How can a small helical protein grip a surface where oily and charged side chains sit side by side? It has to cover the hydrophobic groups while leaving any buried charge with a partner. The target here is a bacterial bAvd-like domain-containing protein, which offers a mostly helical site to an 83-residue minibinder.

Target sequence: MTKNAEMVIFTRTFDMLTWLLPATNHFPKAHRHSLTKRLLDAAFDLRERLEEANLRQGAGRMERLRRADEALARMRLYLRLAAKWGWQSSGQYEHGSVMLAEIGKLLGGWQRSTSDPKPRGRESSGRGSEVEA

Starting binder: QSLLLAFDVFEKALGKMDDPEIRERARRIFLKIAENSSLIRYRVREFADELGVSLEDAADAFRAYFKSKGIDLSDDYWREVLQ

Nothing here is measured in a lab: the structures are computed, and each effect is judged from the predicted interface. Each step mutates the parent, the best design so far. Residues belong to the binder unless marked as the target's.

## Step 1: Along helix 2

Would R25->H, A26->I and I29->Y weaken predicted binding? R25 forms salt bridges with target D41, D45 and E48. All three positions rest on target F44, and I29 also meets target R47.

Yes, greatly, and the model cannot place the variant reliably. Lost charge pairing and crowding around target F44 are both plausible causes.

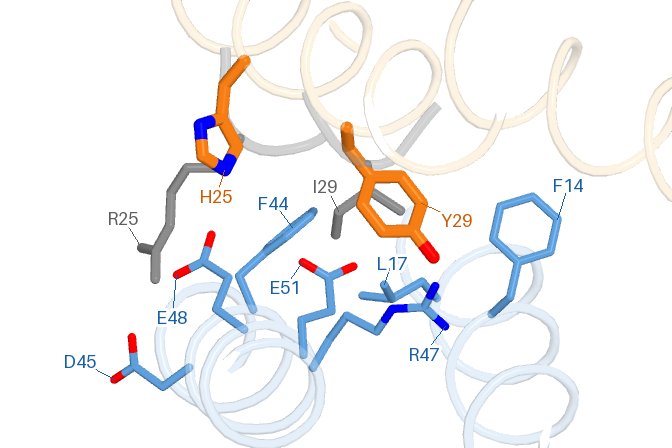
I29->Y and R25->H, laid onto the parent's pose near target F44, D45, R47 and E48, with old side chains gray, new ones orange and target residues blue. Dashes in these pictures mark polar contacts in a single prediction; the text counts only contacts that most of the models share.

## Step 2: Two tyrosines

Do F10->Y, I22->L, R25->Y and A26->D compromise recognition? F10, in helix 1, lies against target F14, L17 and L21. I22 covers target L40 and F44, beside R25 and A26.

Yes, predicted recognition collapses, with no dependable pose. Removing a positive charge and adding a negative one probably suits the target's acidic patch poorly.

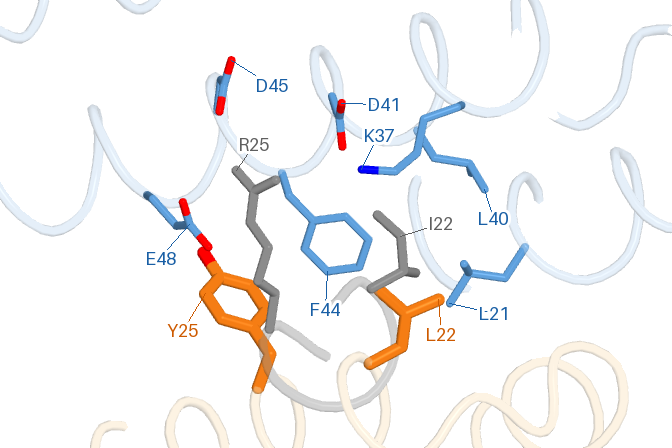
R25->Y and I22->L, laid onto the parent's pose near target L40, D41 and F44.

## Step 3: Scattered positions

Is the combination F7->W, D19->G and Y42->M predicted to enhance affinity, reduce it or be neutral? F7 touches target F14, loop residue D19 pairs with target K37, and Y42 in helix 3 meets target A5.

Predicted affinity falls sharply. No trustworthy pose emerges, so contacts cannot identify the cause.

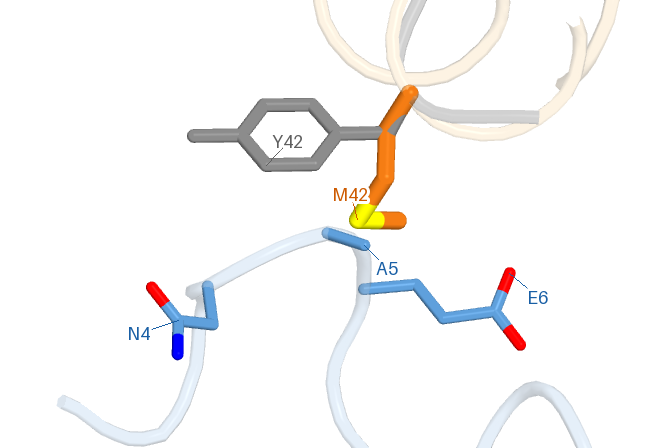
Y42->M, laid onto the parent's pose near target N4, A5 and E6.

## Step 4: Helix 1 and two arginines

Is the variant with A6->V, F10->Y, R28->A and R43->K predicted to bind less well than the parent? A6 grazes target F14 and T18, near F10's hydrophobic patch. R28 pairs with target E48, and R43 with target E6.

Yes, predicted binding is weaker. V6 and Y10 both reach target T18, but Y10 leaves target F14. K43 meets that ring and pairs with target D15, while A28 loses contact. The new contacts apparently fail to repay the lost ones.

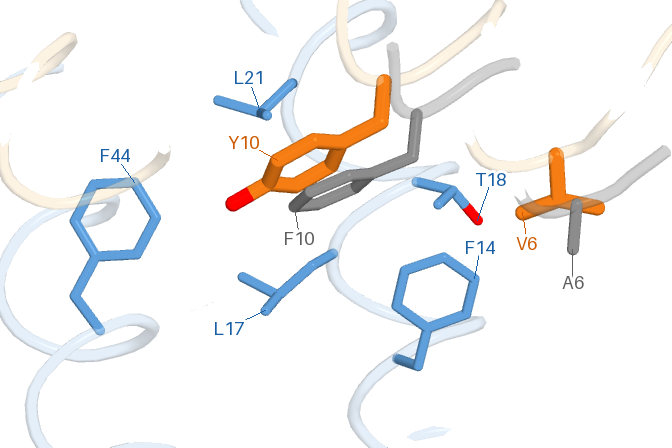
F10->Y and A6->V beside target F14, L17, T18 and L21.

## Step 5: Two tryptophans

Is recognition compromised by A13->W, I22->W, R25->N and R28->K? A13 fits against target L21 and P22, I22 covers target L40 and F44, and both arginines pair with target acids.

Yes, severely in the prediction, and the pose is uncertain. The large rings may not fit, and asparagine cannot supply R25's charge.

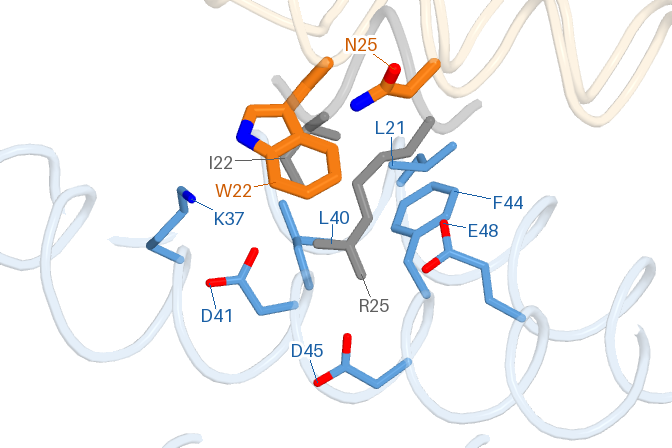
I22->W and R25->N, laid onto the parent's pose near target L40, D41 and F44.

## Step 6: Shorter side chains

How should I22->V, R25->Q and K32->D be classed for predicted affinity? I22 and R25 share target F44, R25 also binds the acidic patch, and K32 brushes target E51.

They are predicted to be strongly affinity-reducing, with no reliable placement. Helix 2 becomes more negative opposite an acidic surface, which likely disfavors docking.

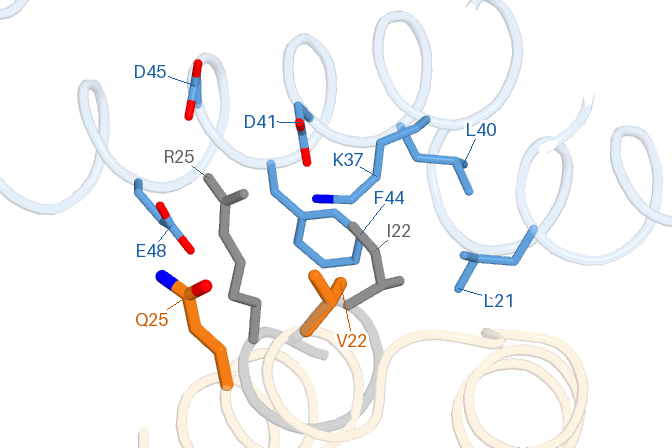
R25->Q and I22->V, laid onto the parent's pose near target D41, F44 and D45.

## Step 7: Aliphatic replacements

Would F10->I, I29->V and K32->L weaken modelled binding? F10 covers target F14, L17 and L21, I29 meets target F44 and R47, and K32 skims target E51.

No, predicted binding is about the same, and the parent stays. I10 trades target L17 for T18, V29 adds target E48, and L32 makes only glancing contact. D19 and E21 lose their salt bridges to target K37, so gains and losses may cancel.

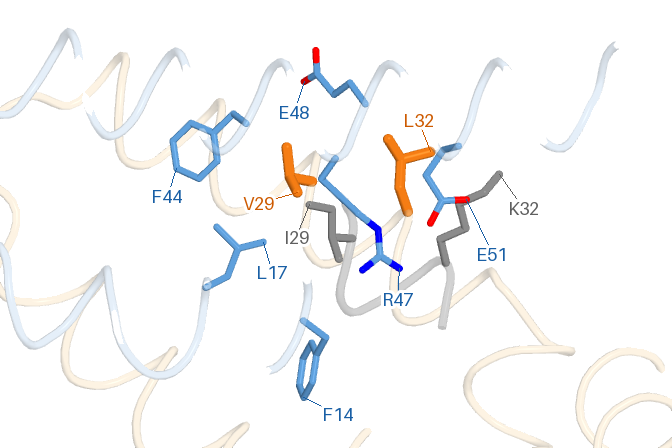
I29->V and K32->L beside target F44, R47, E48 and E51.

## Step 8: Moving charges

Do D18->A, I22->R and Y42->F compromise recognition? Loop residue D18 pairs with target R32, I22 sits on target L40 and F44, and Y42 touches target A5.

Yes, predicted recognition is far poorer, without a credible pose. Arginine at 22 may force a charge onto a hydrophobic spot near the positive target K37.

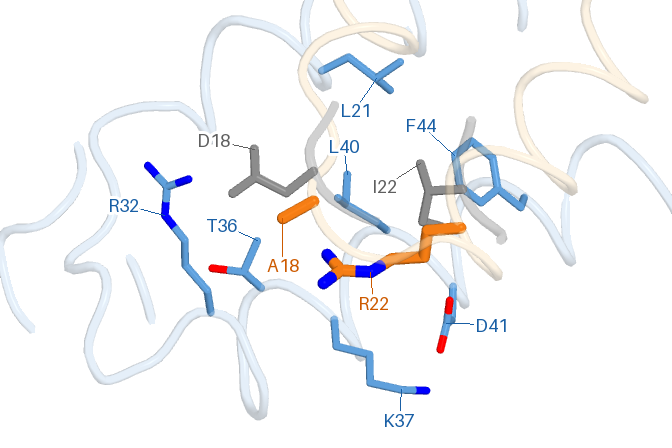
I22->R and D18->A near target R32, K37, L40 and F44.

## Step 9: Across three helices

Are K16->Y, I33->L and L39->K expected to be affinity-enhancing, affinity-reducing or neutral? K16 just reaches target N25, I33 contacts target F14, and L39 lies against target E6.

They are predicted to be affinity-reducing. The model offers no firm pose, leaving the reason open.

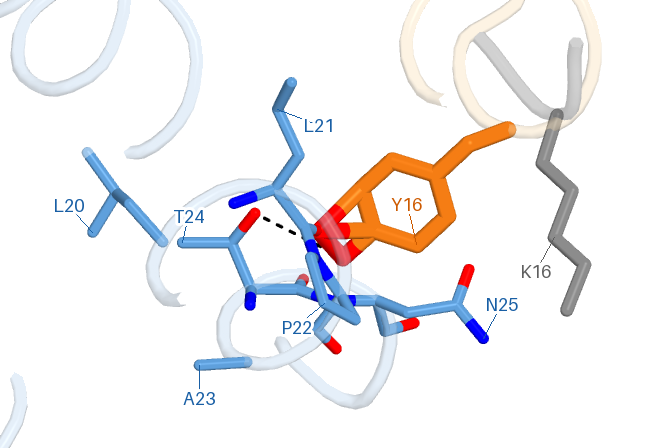
K16->Y near target L21, P22, T24 and N25.

## Step 10: Three amides

Would the variant with E21->N, R25->Q and Y42->Q be expected to bind less well? E21 pairs with target K37 but lies near the like-charged target D41. R25 binds the acidic patch, and Y42 meets target A5.

Yes, predicted binding is far weaker, and the placement is doubtful. Any relief of repulsion at 21 is probably outweighed by lost salt bridges.

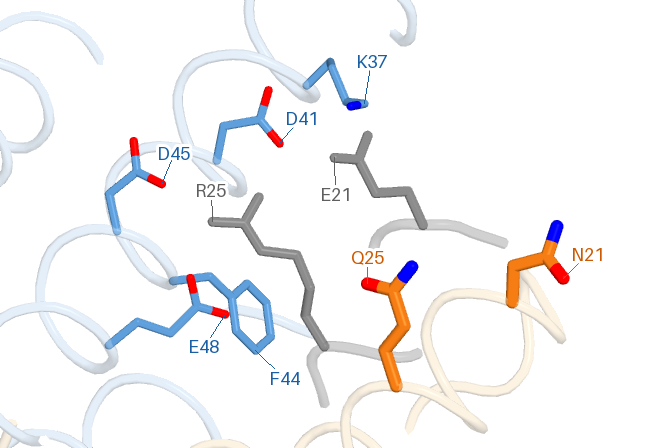
R25->Q and E21->N, laid onto the parent's pose near target K37, D41, D45 and E48.

## Step 11: Neutral replacements

Does recognition suffer with D18->L, R25->S and R43->Q? D18 pairs with target R32, R25 with the acidic patch, and R43 with target E6.

Yes, it is predicted to suffer badly, and no convincing complex forms. Each mutation removes charge pairing, so the blame may be shared.

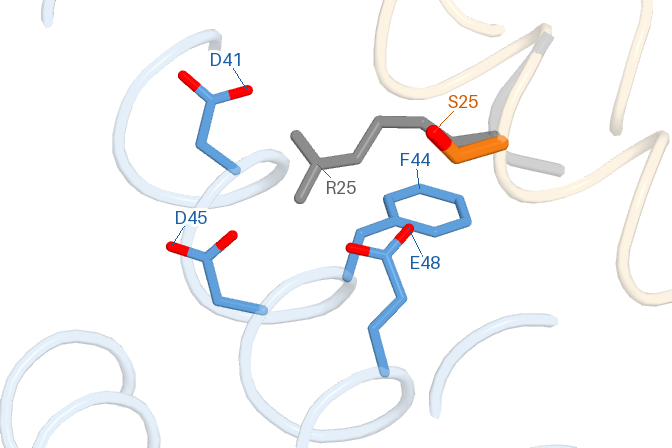
R25->S, laid onto the parent's pose near target D41, F44, D45 and E48.

## Step 12: Positions 10, 22, 32 and 51

What do F10->I, I22->L, K32->L and L51->E do to computed affinity? F10 lies on target F14, L17 and L21, and I22 on target L40 and F44. K32 grazes target E51, while L51 has no lasting contact.

They are predicted to be strongly affinity-enhancing, and all four carry into the new parent. I10 adds target T18, L22 adds target K37, and L32 settles against target E51. Binder E51 stays off the interface.

Closer hydrophobic fit is a likely reason. However, F10->I and K32->L also appear in the neutral step 7, and I22->L in the unfavorable step 2, so none earns sole credit.

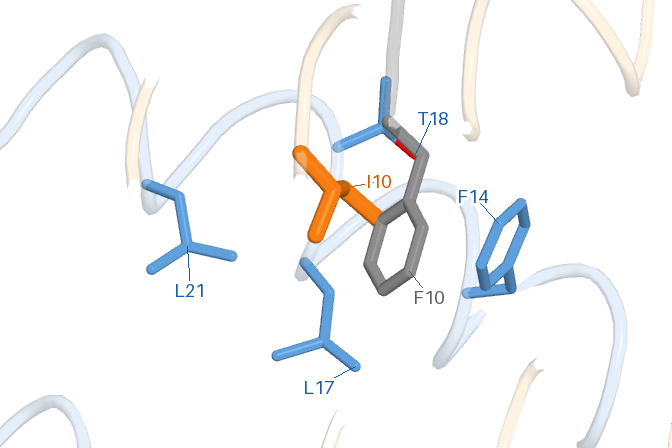
F10->I against target F14, L17, T18 and L21.

## Step 13: Around target F14

Would A6->R, F7->W, I10->L and R25->K weaken computed binding? A6, F7 and I10 all touch target F14, with A6 and I10 also on target T18. R25 holds the acidic patch.

Yes, predicted binding drops steeply and the pose becomes unreliable. Bulk at 6 and 7 may crowd the interface, and lysine may be an incomplete substitute for arginine.

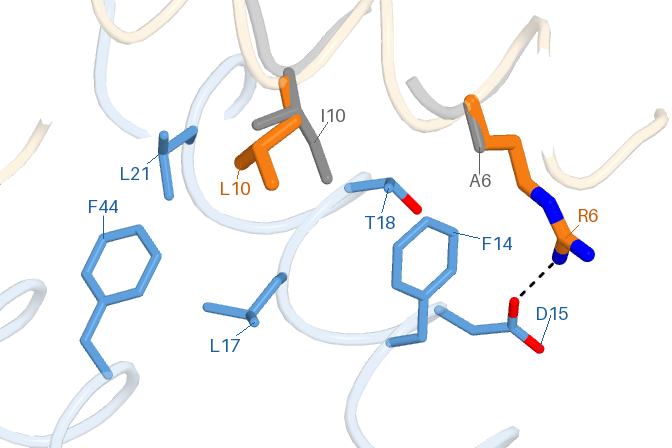
I10->L and A6->R, laid onto the parent's pose near target F14, L17 and T18.

## Step 14: Serine, valine and glutamate

Do L14->S, L32->V and L39->E compromise recognition? L14 rests on target L21 and L32 on target E51. In this parent, L39 has no persistent contact.

Yes, predicted recognition is much worse. V32 keeps its contact and E39 gains a salt bridge to target R47, but S14 only skims target L21, and I10 loses it. Uncovering that leucine may cost more than the salt bridge returns.

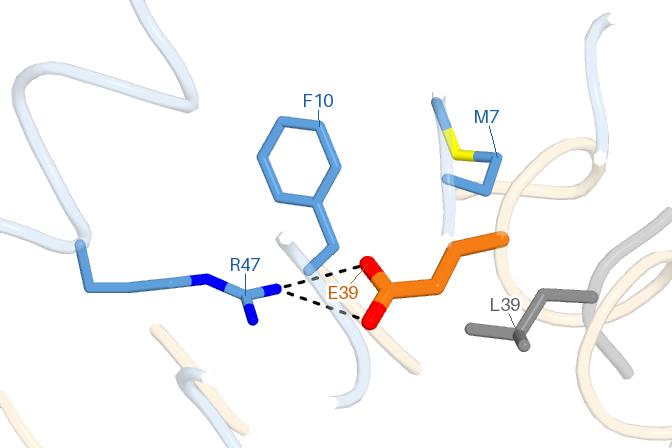
L39->E near target M7, F10 and R47.

## Step 15: A glycine and two phenylalanines

Are A6->G, L39->F and Y65->F enhancing, reducing or neutral for modelled affinity? A6 lies against target F14 and T18. Neither L39 nor Y65, in helix 4, touches the target consistently.

They strongly enhance predicted affinity, and the parent takes all three. F39 lands on target F10 and T11, G6 makes only light contact, and F65 remains off the interface. R25 gains a hydrogen bond to the backbone of target D41. The added aromatic packing is a plausible cause, though it is not tested alone.

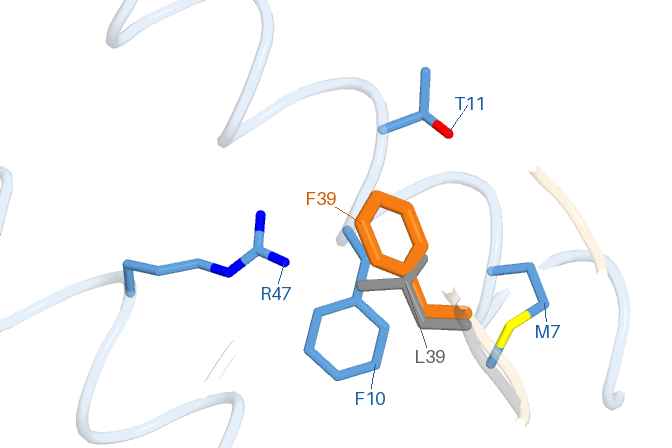
L39->F near target M7, F10 and T11, with the old binder laid onto the new pose.

## Step 16: Positions 13, 22 and 25

Is the variant with A13->L, L22->H and R25->K predicted to bind less well? A13 touches target L21 and P22, and its backbone hydrogen-bonds to target N25. L22 covers target L40 and F44, and R25 spans the acidic patch.

Yes, predicted binding is far weaker. L13 loses the backbone bond, and H22 leaves target F44 while hydrogen-bonding to target D41. K25 pairs only with target D41, probably because lysine lacks arginine's reach and broad charged tip.

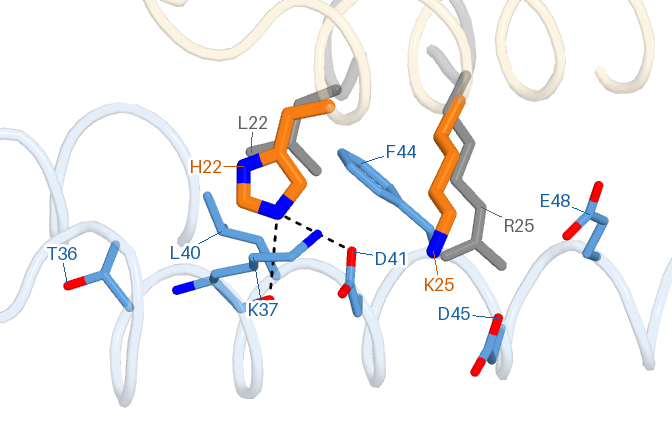
R25->K and L22->H beside target L40, D41, F44, D45 and E48.

## Step 17: Tryptophan, glutamate and phenylalanine

Is recognition compromised by A13->W, I33->E and Y42->F? A13 nestles by target L21, P22 and N25, I33 meets target F14 and R47, and Y42 now rests on target M7.

Yes, predicted recognition declines. W13 hydrogen-bonds to target N25 and the backbone of target L21 but leaves target P22. E33 pairs with target R47, and F42 loosens from target M7. L3, I10 and L14 also lose contacts, suggesting that the large ring displaces helix 1.

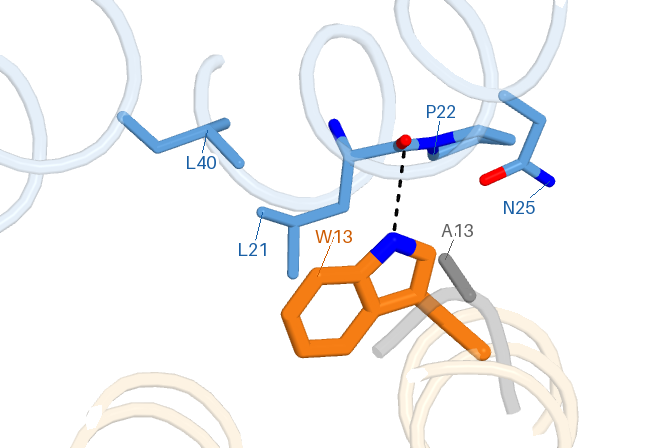
A13->W beside target L21, P22 and N25.

## Step 18: Positions 17, 25 and 43

How do M17->I, R25->K and R43->Q classify for predicted affinity? M17 touches target T24 and L40, R25 binds target D41, D45 and E48, and R43 brushes target T11 and F14.

They are predicted to be affinity-reducing. I17 shifts to target F44, and Q43 hydrogen-bonds to target T11. K25 keeps target D41 and D45 but loses target E48 and the backbone bond. That thinner network may contribute, along with A13 and K16 slipping from target N25.

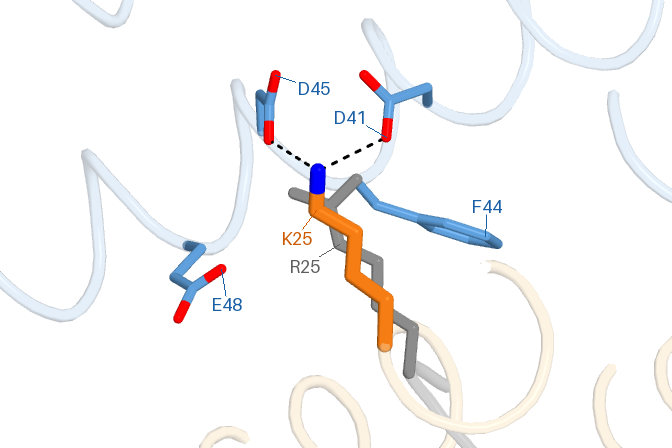
R25->K beside target D41, F44, D45 and E48.

## What the predictions favor

The best design comes from step 15 and carries A6->G, F10->I, I22->L, K32->L, L39->F, L51->E and Y65->F. Its interface is confidently modelled, and its predicted binding is far better than the starting binder's.

Final binder: QSLLLGFDVIEKALGKMDDPELRERARRIFLLIAENSSFIRYRVREFADEEGVSLEDAADAFRAFFKSKGIDLSDDYWREVLQ

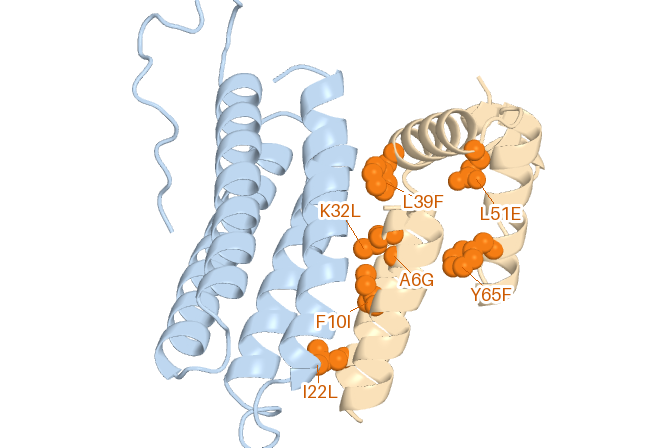
The final complex, with the target pale blue, the binder pale orange and side chains that differ from the start as orange spheres.

The predictions favor hydrophobic side chains of modest size at the center. I10 covers target F14, L17 and T18, helped at target F14 by L3, F7 and I33. L14 and the small A13 cover target L21. M17, L22 and I29 cover target L40 and F44, and L32 lies against target E51. In helix 3, aromatic F39 and Y42 meet target F10, T11 and M7.

Among charges, the predictions favor arginine at 25, facing target D41, D45 and E48, with acidic D19 and E21 near target K37. Every variant that replaces R25 fares worse, even with lysine, although each carries other mutations too.

The patterns to avoid appear to be added bulk at 6, 7 and 13, polar side chains at 14 and 22, and new salt bridges bought at the expense of hydrophobic packing.